Nanobody substitutions against a Phocaeicola vulgatus protein

The target is a DNA repair and recombination domain protein from Phocaeicola vulgatus.

Target sequence: MFPGKIKKNKEDTKKVSFRLFKEGMKVKEIAEFRELTTGTISNHLLHYVRTGDIKLQELVDQEKINYITAHLQKFSSLPQGVKEIKEKLGEYTSYDEIRFVFEAYKKHIPA

Starting nanobody, numbered sequentially along the chain: QVQLVESGGGLVQPGRSLRLSCAASGYSASLILLAWYRQAPGKQRELVASILSNGRTYYADSVKGRFTISRDNGKNTVYLQMNSLKPEDTAVYYCNVNLTPYWGQGTQVTVSS

The two are predicted to dock like this:
């Protein structure tokens, strides 16, 4: 068995997930195909949200973007992480949806 | 659905001022996050300034102290006051609401001697 993950460049791994996503695969489908968690695939795609190669709306419905953004502005300073935000927002939004929106939001209101 | 109309651009000499306006219409949700972006030829679109409904603002380092973002909630309008303009501010300026993928035509700002 080859120890490929030890020697793999993170950017190469992210690029595979990005390519599959642009070909029409959903996060769950990519995770199953690559034998990785959905959280791992979401983290790969987050890189491309940051670069603008994936539009936020490809991952999160606009209604949820608005909801998350409205709640984020209520924090007096930027939250330290997604868990803190999730505790405030409850079941309507997933960790990954919050993560995607929070990263886009941070570009507008950095700490 | 949402329509964004930017205006107020023009050709000006370095050191002069311009005031950009953006009217948002057709948007039924609250205007929570309003922003100005710009795109120079051959470059990626970049965030210039943003303002939240609670009044909190952000500015890119290259424009801090020279540009001021403001909003008129009664008119669904966002403004960008651009003072001490420099040639490197030359770009098409776009506004955005709530991180939507909708963009207007933009307004051209050209700063040249």
């Amino acid at each position: 068995m080859f120890p490929g993950k030890i020697k793999k460049n993170k950017e190469d791994t992210k690029k595979v997930s990005f390519r599959l996503f642009k070909e029409g695969m959903k996060v769950k489908e990519i995770a199953e195909f690559r034998e990785l968690t959905t959280g791992t695939i979401s983290n790969h795609l987050l890189h491309y949200v940051r670069t603008g190669d994936i539009k936020l709306q490809e991952l999160v419905d606009q209604e949820k973007i608005n909801y998350i953004t409205a709640h984020l502005q209520k924090f007096s300073s930027l939250p330290q992480g997604v868990k803190e935000i999730k505790e405030k927002l409850g079941e309507y939004t997933s960790y990954d949806e919050i993560r995607f929106v929070f990263e886009a939001y941070k570009k507008h209101i950095p700490a | 659905q949402v329509q964004l109309v930017e205006s107020g651009g023009g050709l000006v000499q370095p050191g002069r001022s311009l005031r950009l306006s953006c009217a948002a219409s057709g948007y039924s949700a609250s205007l929570i996050l309003l922003a100005w972006y710009r795109q120079a030829p051959g470059k990626q679109r970049e965030l210039v300034a943003s303002i939240l409904s609670n009044g909190r603002t952000y500015y890119a380092d290259s424009v801090k102290g020279r540009f001021t973002i403001s909003r008129d909630n009664g008119k669904n309008t966002v403004y960008l006051q651009m003072n001490s303009l420099k040639p490197e501010d030359t770009a098409v300026y776009y506004c955005n609401v709530n991180l939507t993928p909708y963009w207007g035509q933009g307004t051209q700002v050209t700063v040249s001697s």

All structures and binding outcomes here are predictions from computed complexes, not measurements.

Trial 1. Carrying Leu33Pro and Ala35Asp, the binder is predicted to interact far more weakly than the starting design. In CDR1, Leu33 rests against target His108 and Ala35 grazes it. The variant has no reliable modelled placement, but proline may distort the backbone, and aspartate may be costly to bury. Both are dropped.

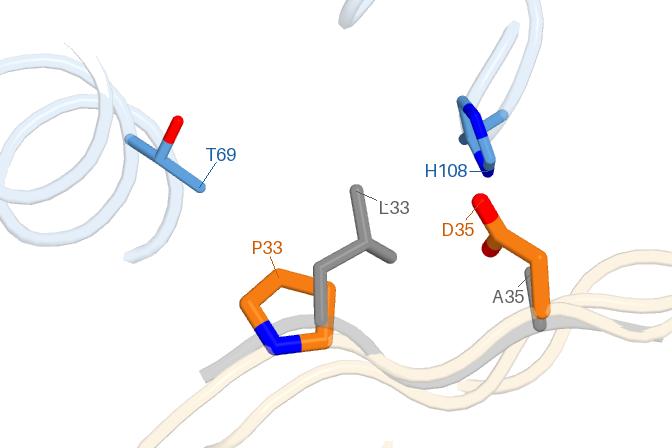
Leu33Pro and Ala35Asp overlaid on the earlier pose near target Thr69 and His108, with old side chains gray, new ones orange and target residues blue. These views use one predicted model apiece and draw its polar contacts as dashes; only those that persist from model to model count as bonds in the text.

Trial 2. With Ser53Leu and Arg56Val in CDR2, the binder is expected to bind much less tightly. Ser53 hydrogen-bonds to target Gln73, while Arg56 skims the target's Phe75 loop and Pro110. The new complex is too uncertain to read, though leucine's side chain cannot replace that hydrogen bond. The starting design stays.

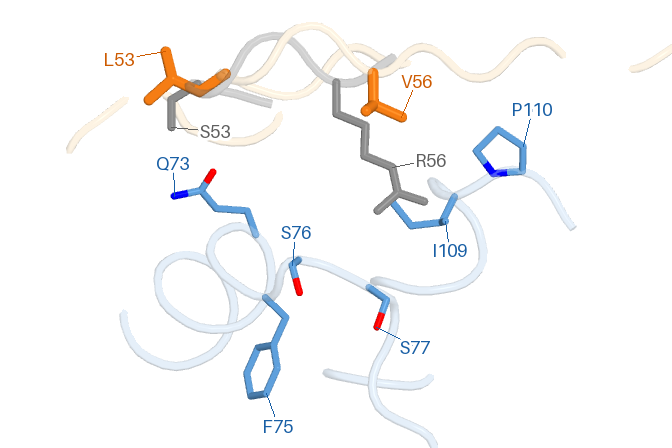
Ser53Leu and Arg56Val near target Gln73, Phe75, Ser76 and Pro110.

Trial 3. Put simply, Arg56Lys and Thr100Val leave predicted binding about as before. Lysine keeps the positive charge and still brushes target Phe75 and Ser76. In CDR3, valine loosens threonine's contact with target Gln62. Both positions seem to tolerate these modest changes, but neither substitution is kept.

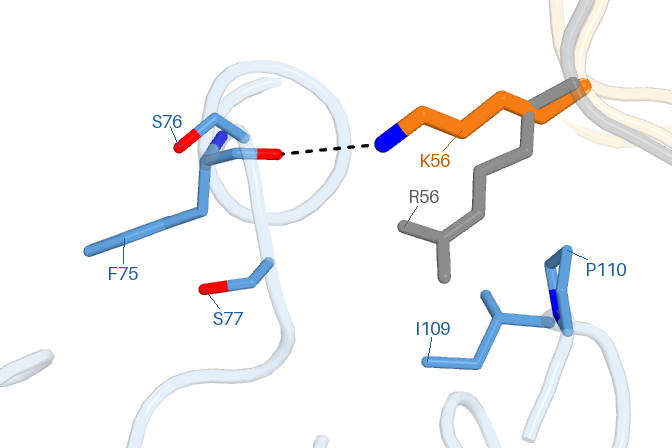
Arg56Lys near target Phe75, Ser76, Ser77 and Pro110.

Trial 4. Carrying Leu33Tyr and Asn54Glu, the binder forms a far weaker predicted interaction than the best design so far. No dependable pose emerges. Tyrosine may be too bulky for Leu33's place beside target His108, and glutamate lacks the side-chain donor with which Asn54 bonds to the backbone of target Gln73. Both are discarded.

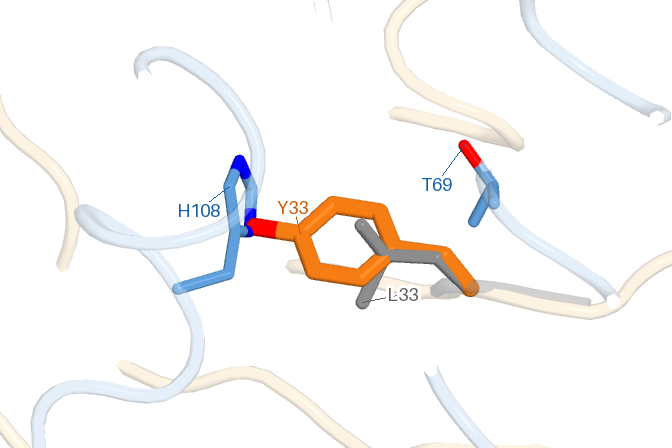
Leu33Tyr overlaid on the earlier pose near target Thr69 and His108.

Trial 5. With Leu52Val, Asn98Leu and Thr100Asn, binding is expected to be much looser. Leu52 lies against target Gln73, Tyr105 and Ile109, while the Asn98 backbone and Thr100 meet target Gln62. Valine may be too short to fill leucine's space, but the variant's placement is uncertain and the cause unresolved. None is kept.

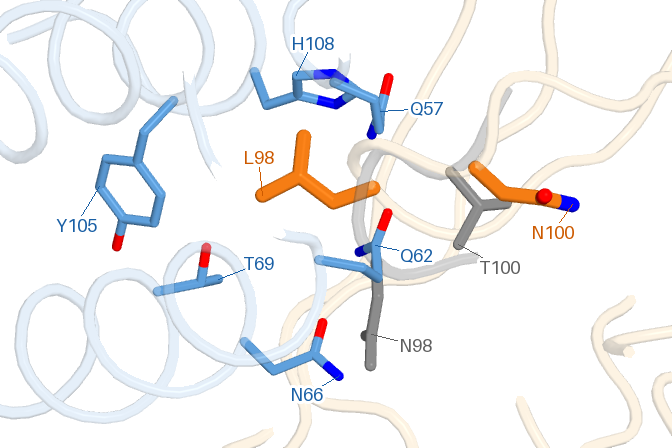
Asn98Leu and Thr100Asn overlaid on the earlier pose near target Gln57, Gln62 and Asn66.

Trial 6. Tyr58Asn and Pro101Glu make the binder stick far more tightly in the prediction. In CDR2, Asn58 retains tyrosine's contacts with target His108 and Pro110, and its amide adds a hydrogen bond to the His108 backbone. Glu101, like proline, lies against target Gln57. The binder's framework Tyr37 loses some contact with target His108. The new bond may help, but the pair shares the credit, and both are carried forward.

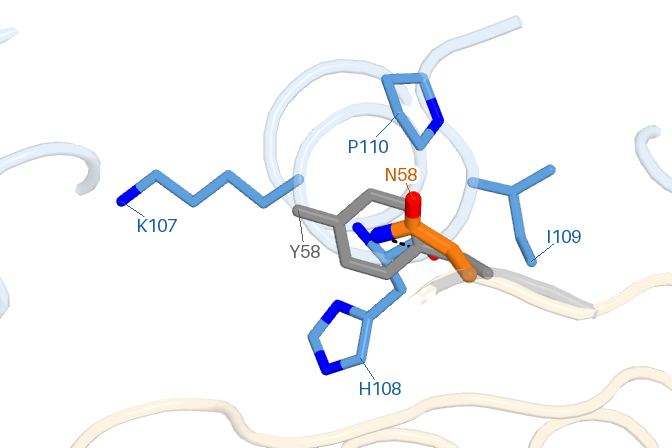
Tyr58Asn near target Lys107, His108, Ile109 and Pro110.

Trial 7. Carrying Leu52Phe and Asn58Ser, the binder has a much weaker predicted interaction than the best design so far. Phe52 keeps target Gln73 and Tyr105 but loses Ile109, and Ser58 gives up the bond to target His108. The binder's Leu33 and Ser50 also lose packing against that histidine, suggesting that the rigid ring may displace its neighbours. Both substitutions are dropped.

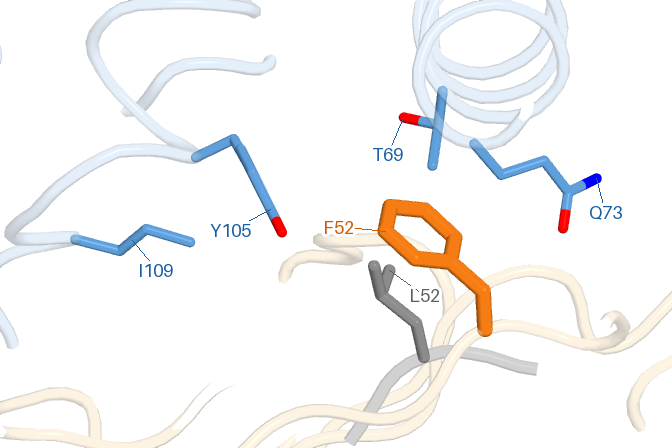
Leu52Phe near target Gln73, Tyr105 and Ile109.

Trial 8. With Tyr27Val and Asn54Leu, the binder is expected to bind more tightly. Val27 surrenders CDR1's hydrogen bond to target Asn66. Leu54, however, lies along target Gln73 and Lys74, whose side-chain carbons can suit a nonpolar partner, and the backbones of binder residues 53 and 54 now bond to Gln73. These gains plausibly outweigh the loss. Both substitutions are kept.

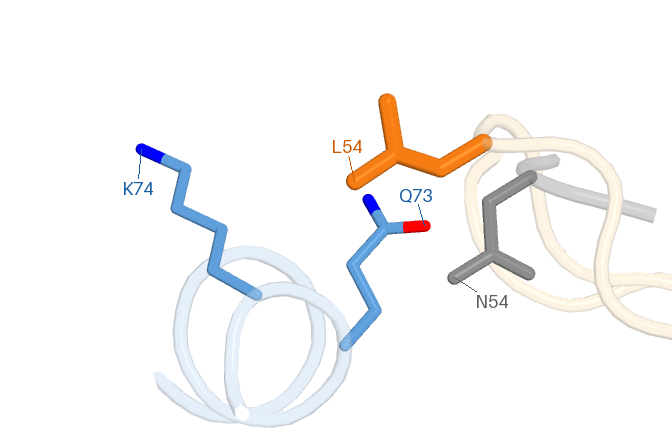
Asn54Leu beside target Gln73 and Lys74.

Trial 9. Ala35Gly and Ser53Asp greatly weaken predicted binding. Gly35 loses alanine's light touch on target His108. Asp53 retains the backbone bond to target Gln73 but loses serine's side-chain bond. A small, neutral hydroxyl may fit here better than a charge, although glycine could also loosen the fold. The trial 8 design stays.

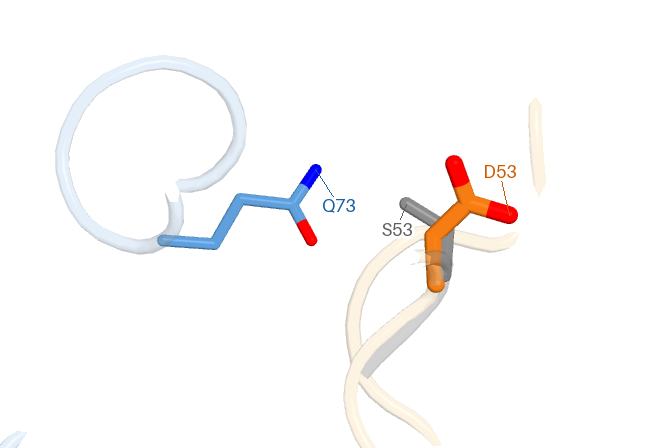
Ser53Asp beside target Gln73.

Trial 10. Carrying Ala29Gly, Asn58Ser and Thr100Gly, the binder forms a stronger predicted interaction than the best design so far. Gly29 loses a faint contact with target Asn66, Ser58 gives up the backbone bond to target His108, and Gly100 remains marginal. The binder's Leu99 does gain target Ala104, perhaps helped by a more flexible CDR3, but contacts explain the result poorly. Serine's presence here points toward Phe52 as the difficulty in trial 7. All three are carried forward.

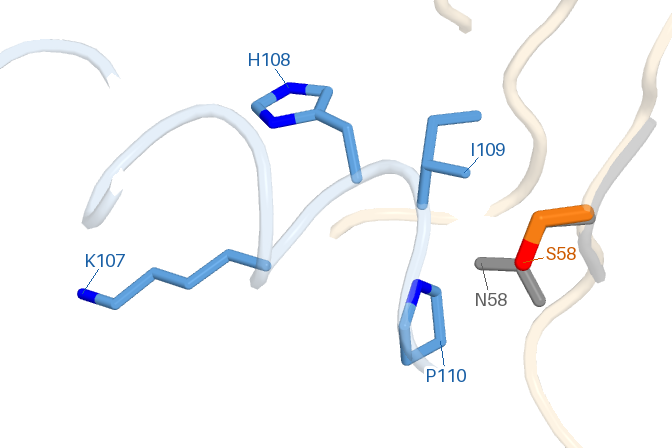
Asn58Ser near target His108, Ile109 and Pro110.

Trial 11. With Ser28Arg, Ala35Tyr and Leu99Ile, the binder is expected to bind far less tightly. Ser28 and Ala35 only graze the target, whereas Leu99 nestles among target Leu56, Ile65, Ala104 and His108. The variant cannot be placed reliably. Isoleucine branches nearer the backbone and may fit poorly, or tyrosine may crowd the histidine. None is kept.

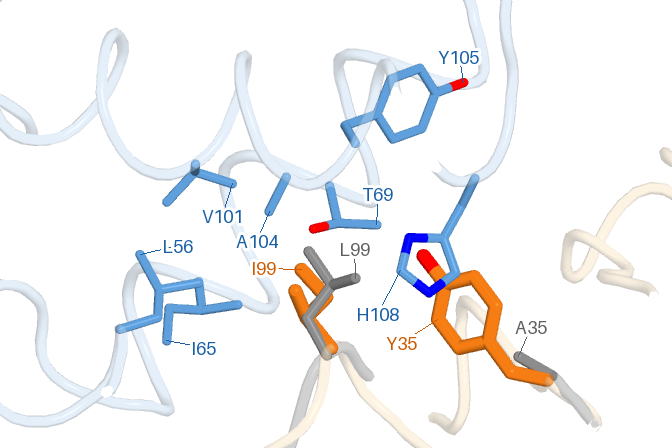
Leu99Ile and Ala35Tyr overlaid on the earlier pose near target Leu56, Ile65, Ala104 and His108.

Trial 12. Put simply, Leu54Ser, Ser58Tyr and Glu101Pro make predicted binding much weaker. Ser54 keeps its backbone bond but loses leucine's packing along target Gln73 and Lys74. Tyr58 meets target His108 and Pro110, and Pro101 meets target Gln57. Restoring these two starting residues reverses trial 6, so the loss need not come from position 54 alone. All are dropped.

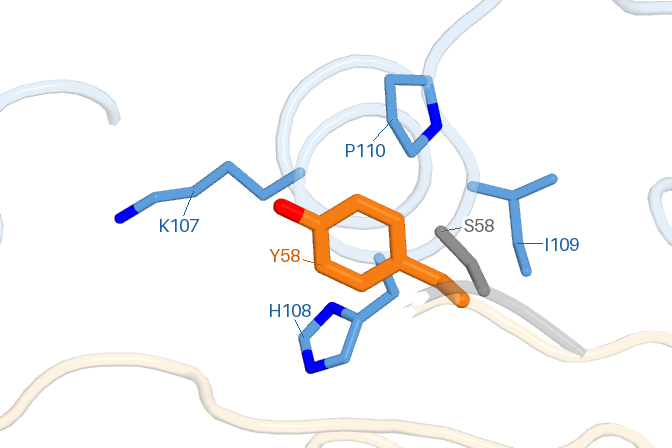
Ser58Tyr near target His108, Ile109 and Pro110.

Trial 13. Carrying Ile32Val and Leu99His, the binder is predicted to interact far more weakly than the best design so far. The model settles on no trustworthy arrangement. Valine shortens the CDR1 side chain covering target Asn66, Thr69 and Ala70, while histidine brings a polar ring to Leu99's largely nonpolar site. Either could hurt, and neither is kept.

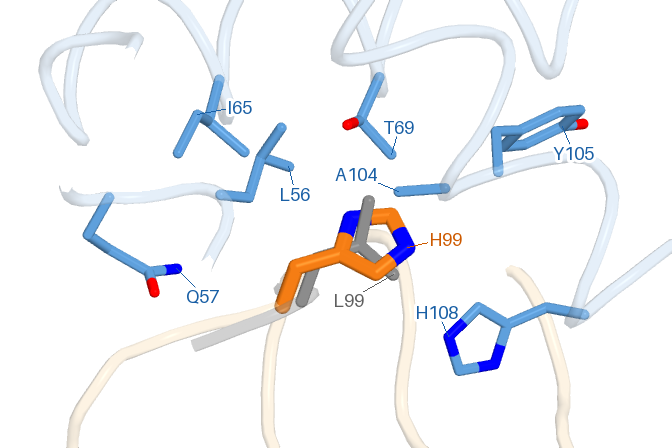
Leu99His overlaid near target Leu56, Ile65, Ala104 and His108.

Trial 14. With Leu52Asp, Leu54Asn and Gly100Ser, binding is expected to be much looser. Asp52 hydrogen-bonds to target Tyr105 but leaves Gln73, Asn54 loses the packing along target Gln73 and Lys74, and Ser100 stays peripheral. The binder's Arg56 gains bonds to the target backbone, yet polar contacts apparently cannot replace the leucines' nonpolar surface. The trial 10 design stays.

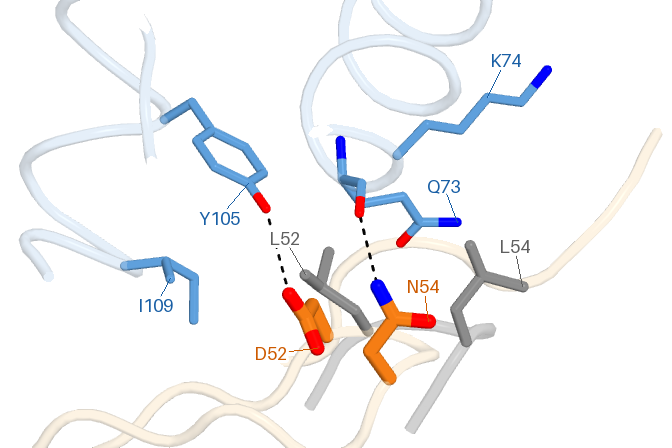
Leu52Asp and Leu54Asn near target Gln73, Lys74, Tyr105 and Ile109.

Trial 15. Leu52Tyr and Glu101Asn make the binder stick far less tightly in the prediction. Without a credible pose, the new contacts are unknown. Tyrosine, like phenylalanine, may fit badly among target Gln73, Tyr105 and Ile109, while asparagine removes the charge beside target Gln57. Both are discarded.

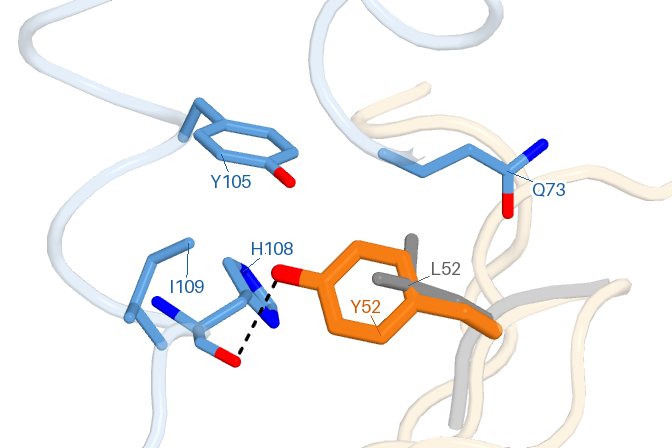
Leu52Tyr near target Gln73, Tyr105 and Ile109.

Trial 16. Carrying Ser50Met, Ser53Asp and Leu99Tyr, the binder forms a far weaker predicted interaction than the best design so far. Tyr99 reaches further, touching target Tyr105 and bonding to Thr69. However, Met50 loses serine's bond to the target His108 backbone, Asp53 loses its backbone bond to target Gln73, and the binder's Leu33, Leu52 and Leu54 all shed contacts. Added bulk may unseat the surrounding interface. None is kept.

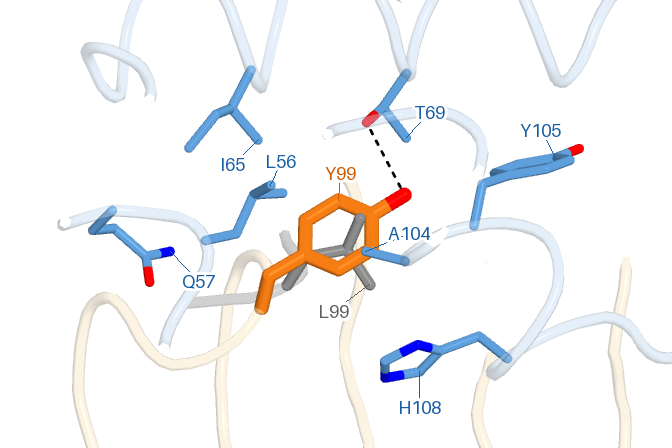
Leu99Tyr among target Leu56, Ile65, Thr69, Tyr105 and His108.

Trial 17. With Ile32Leu and Leu52Ile, the binder is expected to bind less tightly. Leu32 preserves isoleucine's contacts and adds a backbone bond to target Gln73. Ile52 loses target Tyr105, and the backbones of binder residues 53 and 54 release Gln73. These swaps conserve size, so branching appears to matter. Both are dropped.

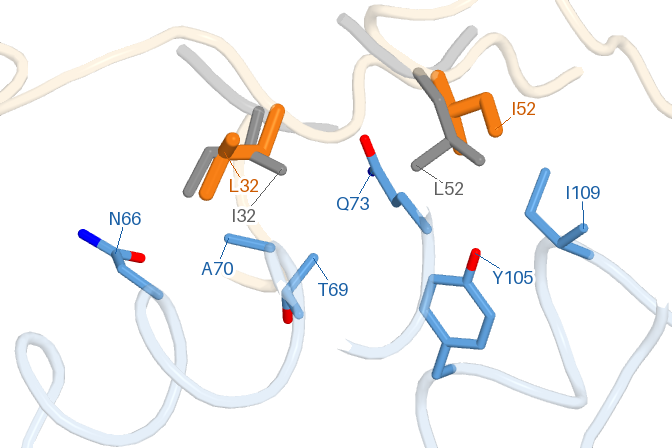
Ile32Leu and Leu52Ile near target Asn66, Thr69, Gln73 and Tyr105.

Trial 18. Gly100Thr and Glu101Asp weaken predicted binding. Thr100 gains contact with target Gln62, and Asp101 adds a salt bridge to target Lys55 while still touching Gln57. The contacts do not explain the decline, though exposed salt bridges often contribute little and glycine's flexibility may matter. Neither is kept.

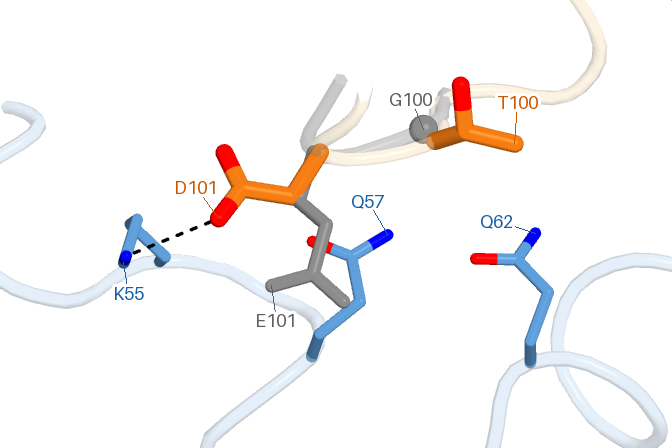
Gly100Thr and Glu101Asp near target Lys55, Gln57 and Gln62.

Trial 19. Carrying Ile32His and Leu99Ile, the binder is predicted to interact far more weakly than the best design so far. Its placement is unresolved. Histidine may sit poorly on the target helix at Thr69 and Ala70, and isoleucine may again misfit the site near target Leu56. Both are discarded.

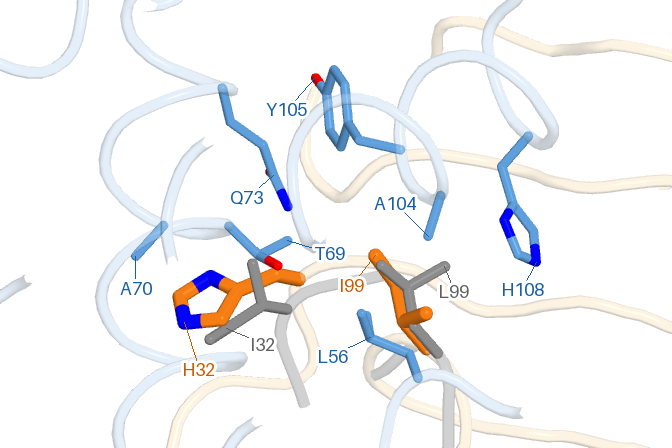
Ile32His and Leu99Ile overlaid on the earlier pose near target Leu56, Thr69, Ala70 and His108.

The best design overall comes from trial 10 and carries Tyr27Val, Ala29Gly, Asn54Leu, Tyr58Ser, Thr100Gly and Pro101Glu. Its interface is modelled with confidence, and its predicted binding is far stronger than that of the start.

Final sequence: QVQLVESGGGLVQPGRSLRLSCAASGVSGSLILLAWYRQAPGKQRELVASILSLGRTSYADSVKGRFTISRDNGKNTVYLQMNSLKPEDTAVYYCNVNLGEYWGQGTQVTVSS

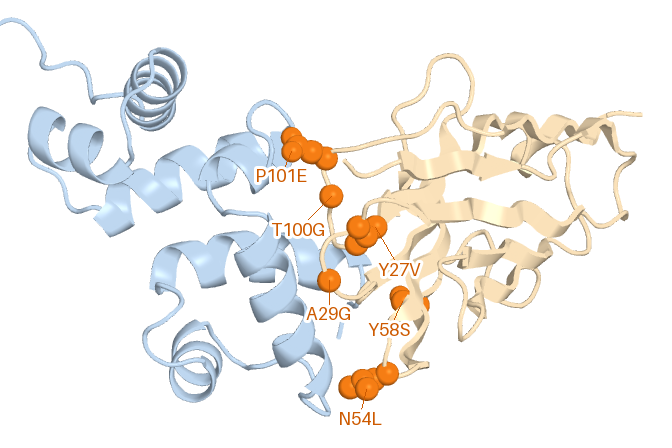
The final complex, with target pale blue, binder pale orange and side chains that differ from the start as orange spheres.

The predictions favor aliphatic side chains of particular shapes on the binder: Ile32 against target Asn66, Thr69 and Ala70; Leu52 against Gln73, Tyr105 and Ile109; Leu54 along Gln73 and Lys74; and Leu99 among Leu56, Ile65, Ala104 and His108. Target His108 is also surrounded by the binder's Leu33, Tyr37, Leu47 and Ser50. Small hydroxyl side chains suit binder positions 50 and 53, bonding to the target's His108 backbone and Gln73 respectively. At the binder's edges, the predictions favor serine or asparagine at 58, glycine at 100 and glutamate at 101.

Because substitutions always come in groups, individual preferences remain inferences. The predictions argue against rings at binder positions 32, 33, 52 and 99, beta-branched replacements for Leu52 or Leu99, and aspartate at 52 or 53. An extra hydrogen bond or salt bridge is not enough in itself, especially when the surrounding packing suffers.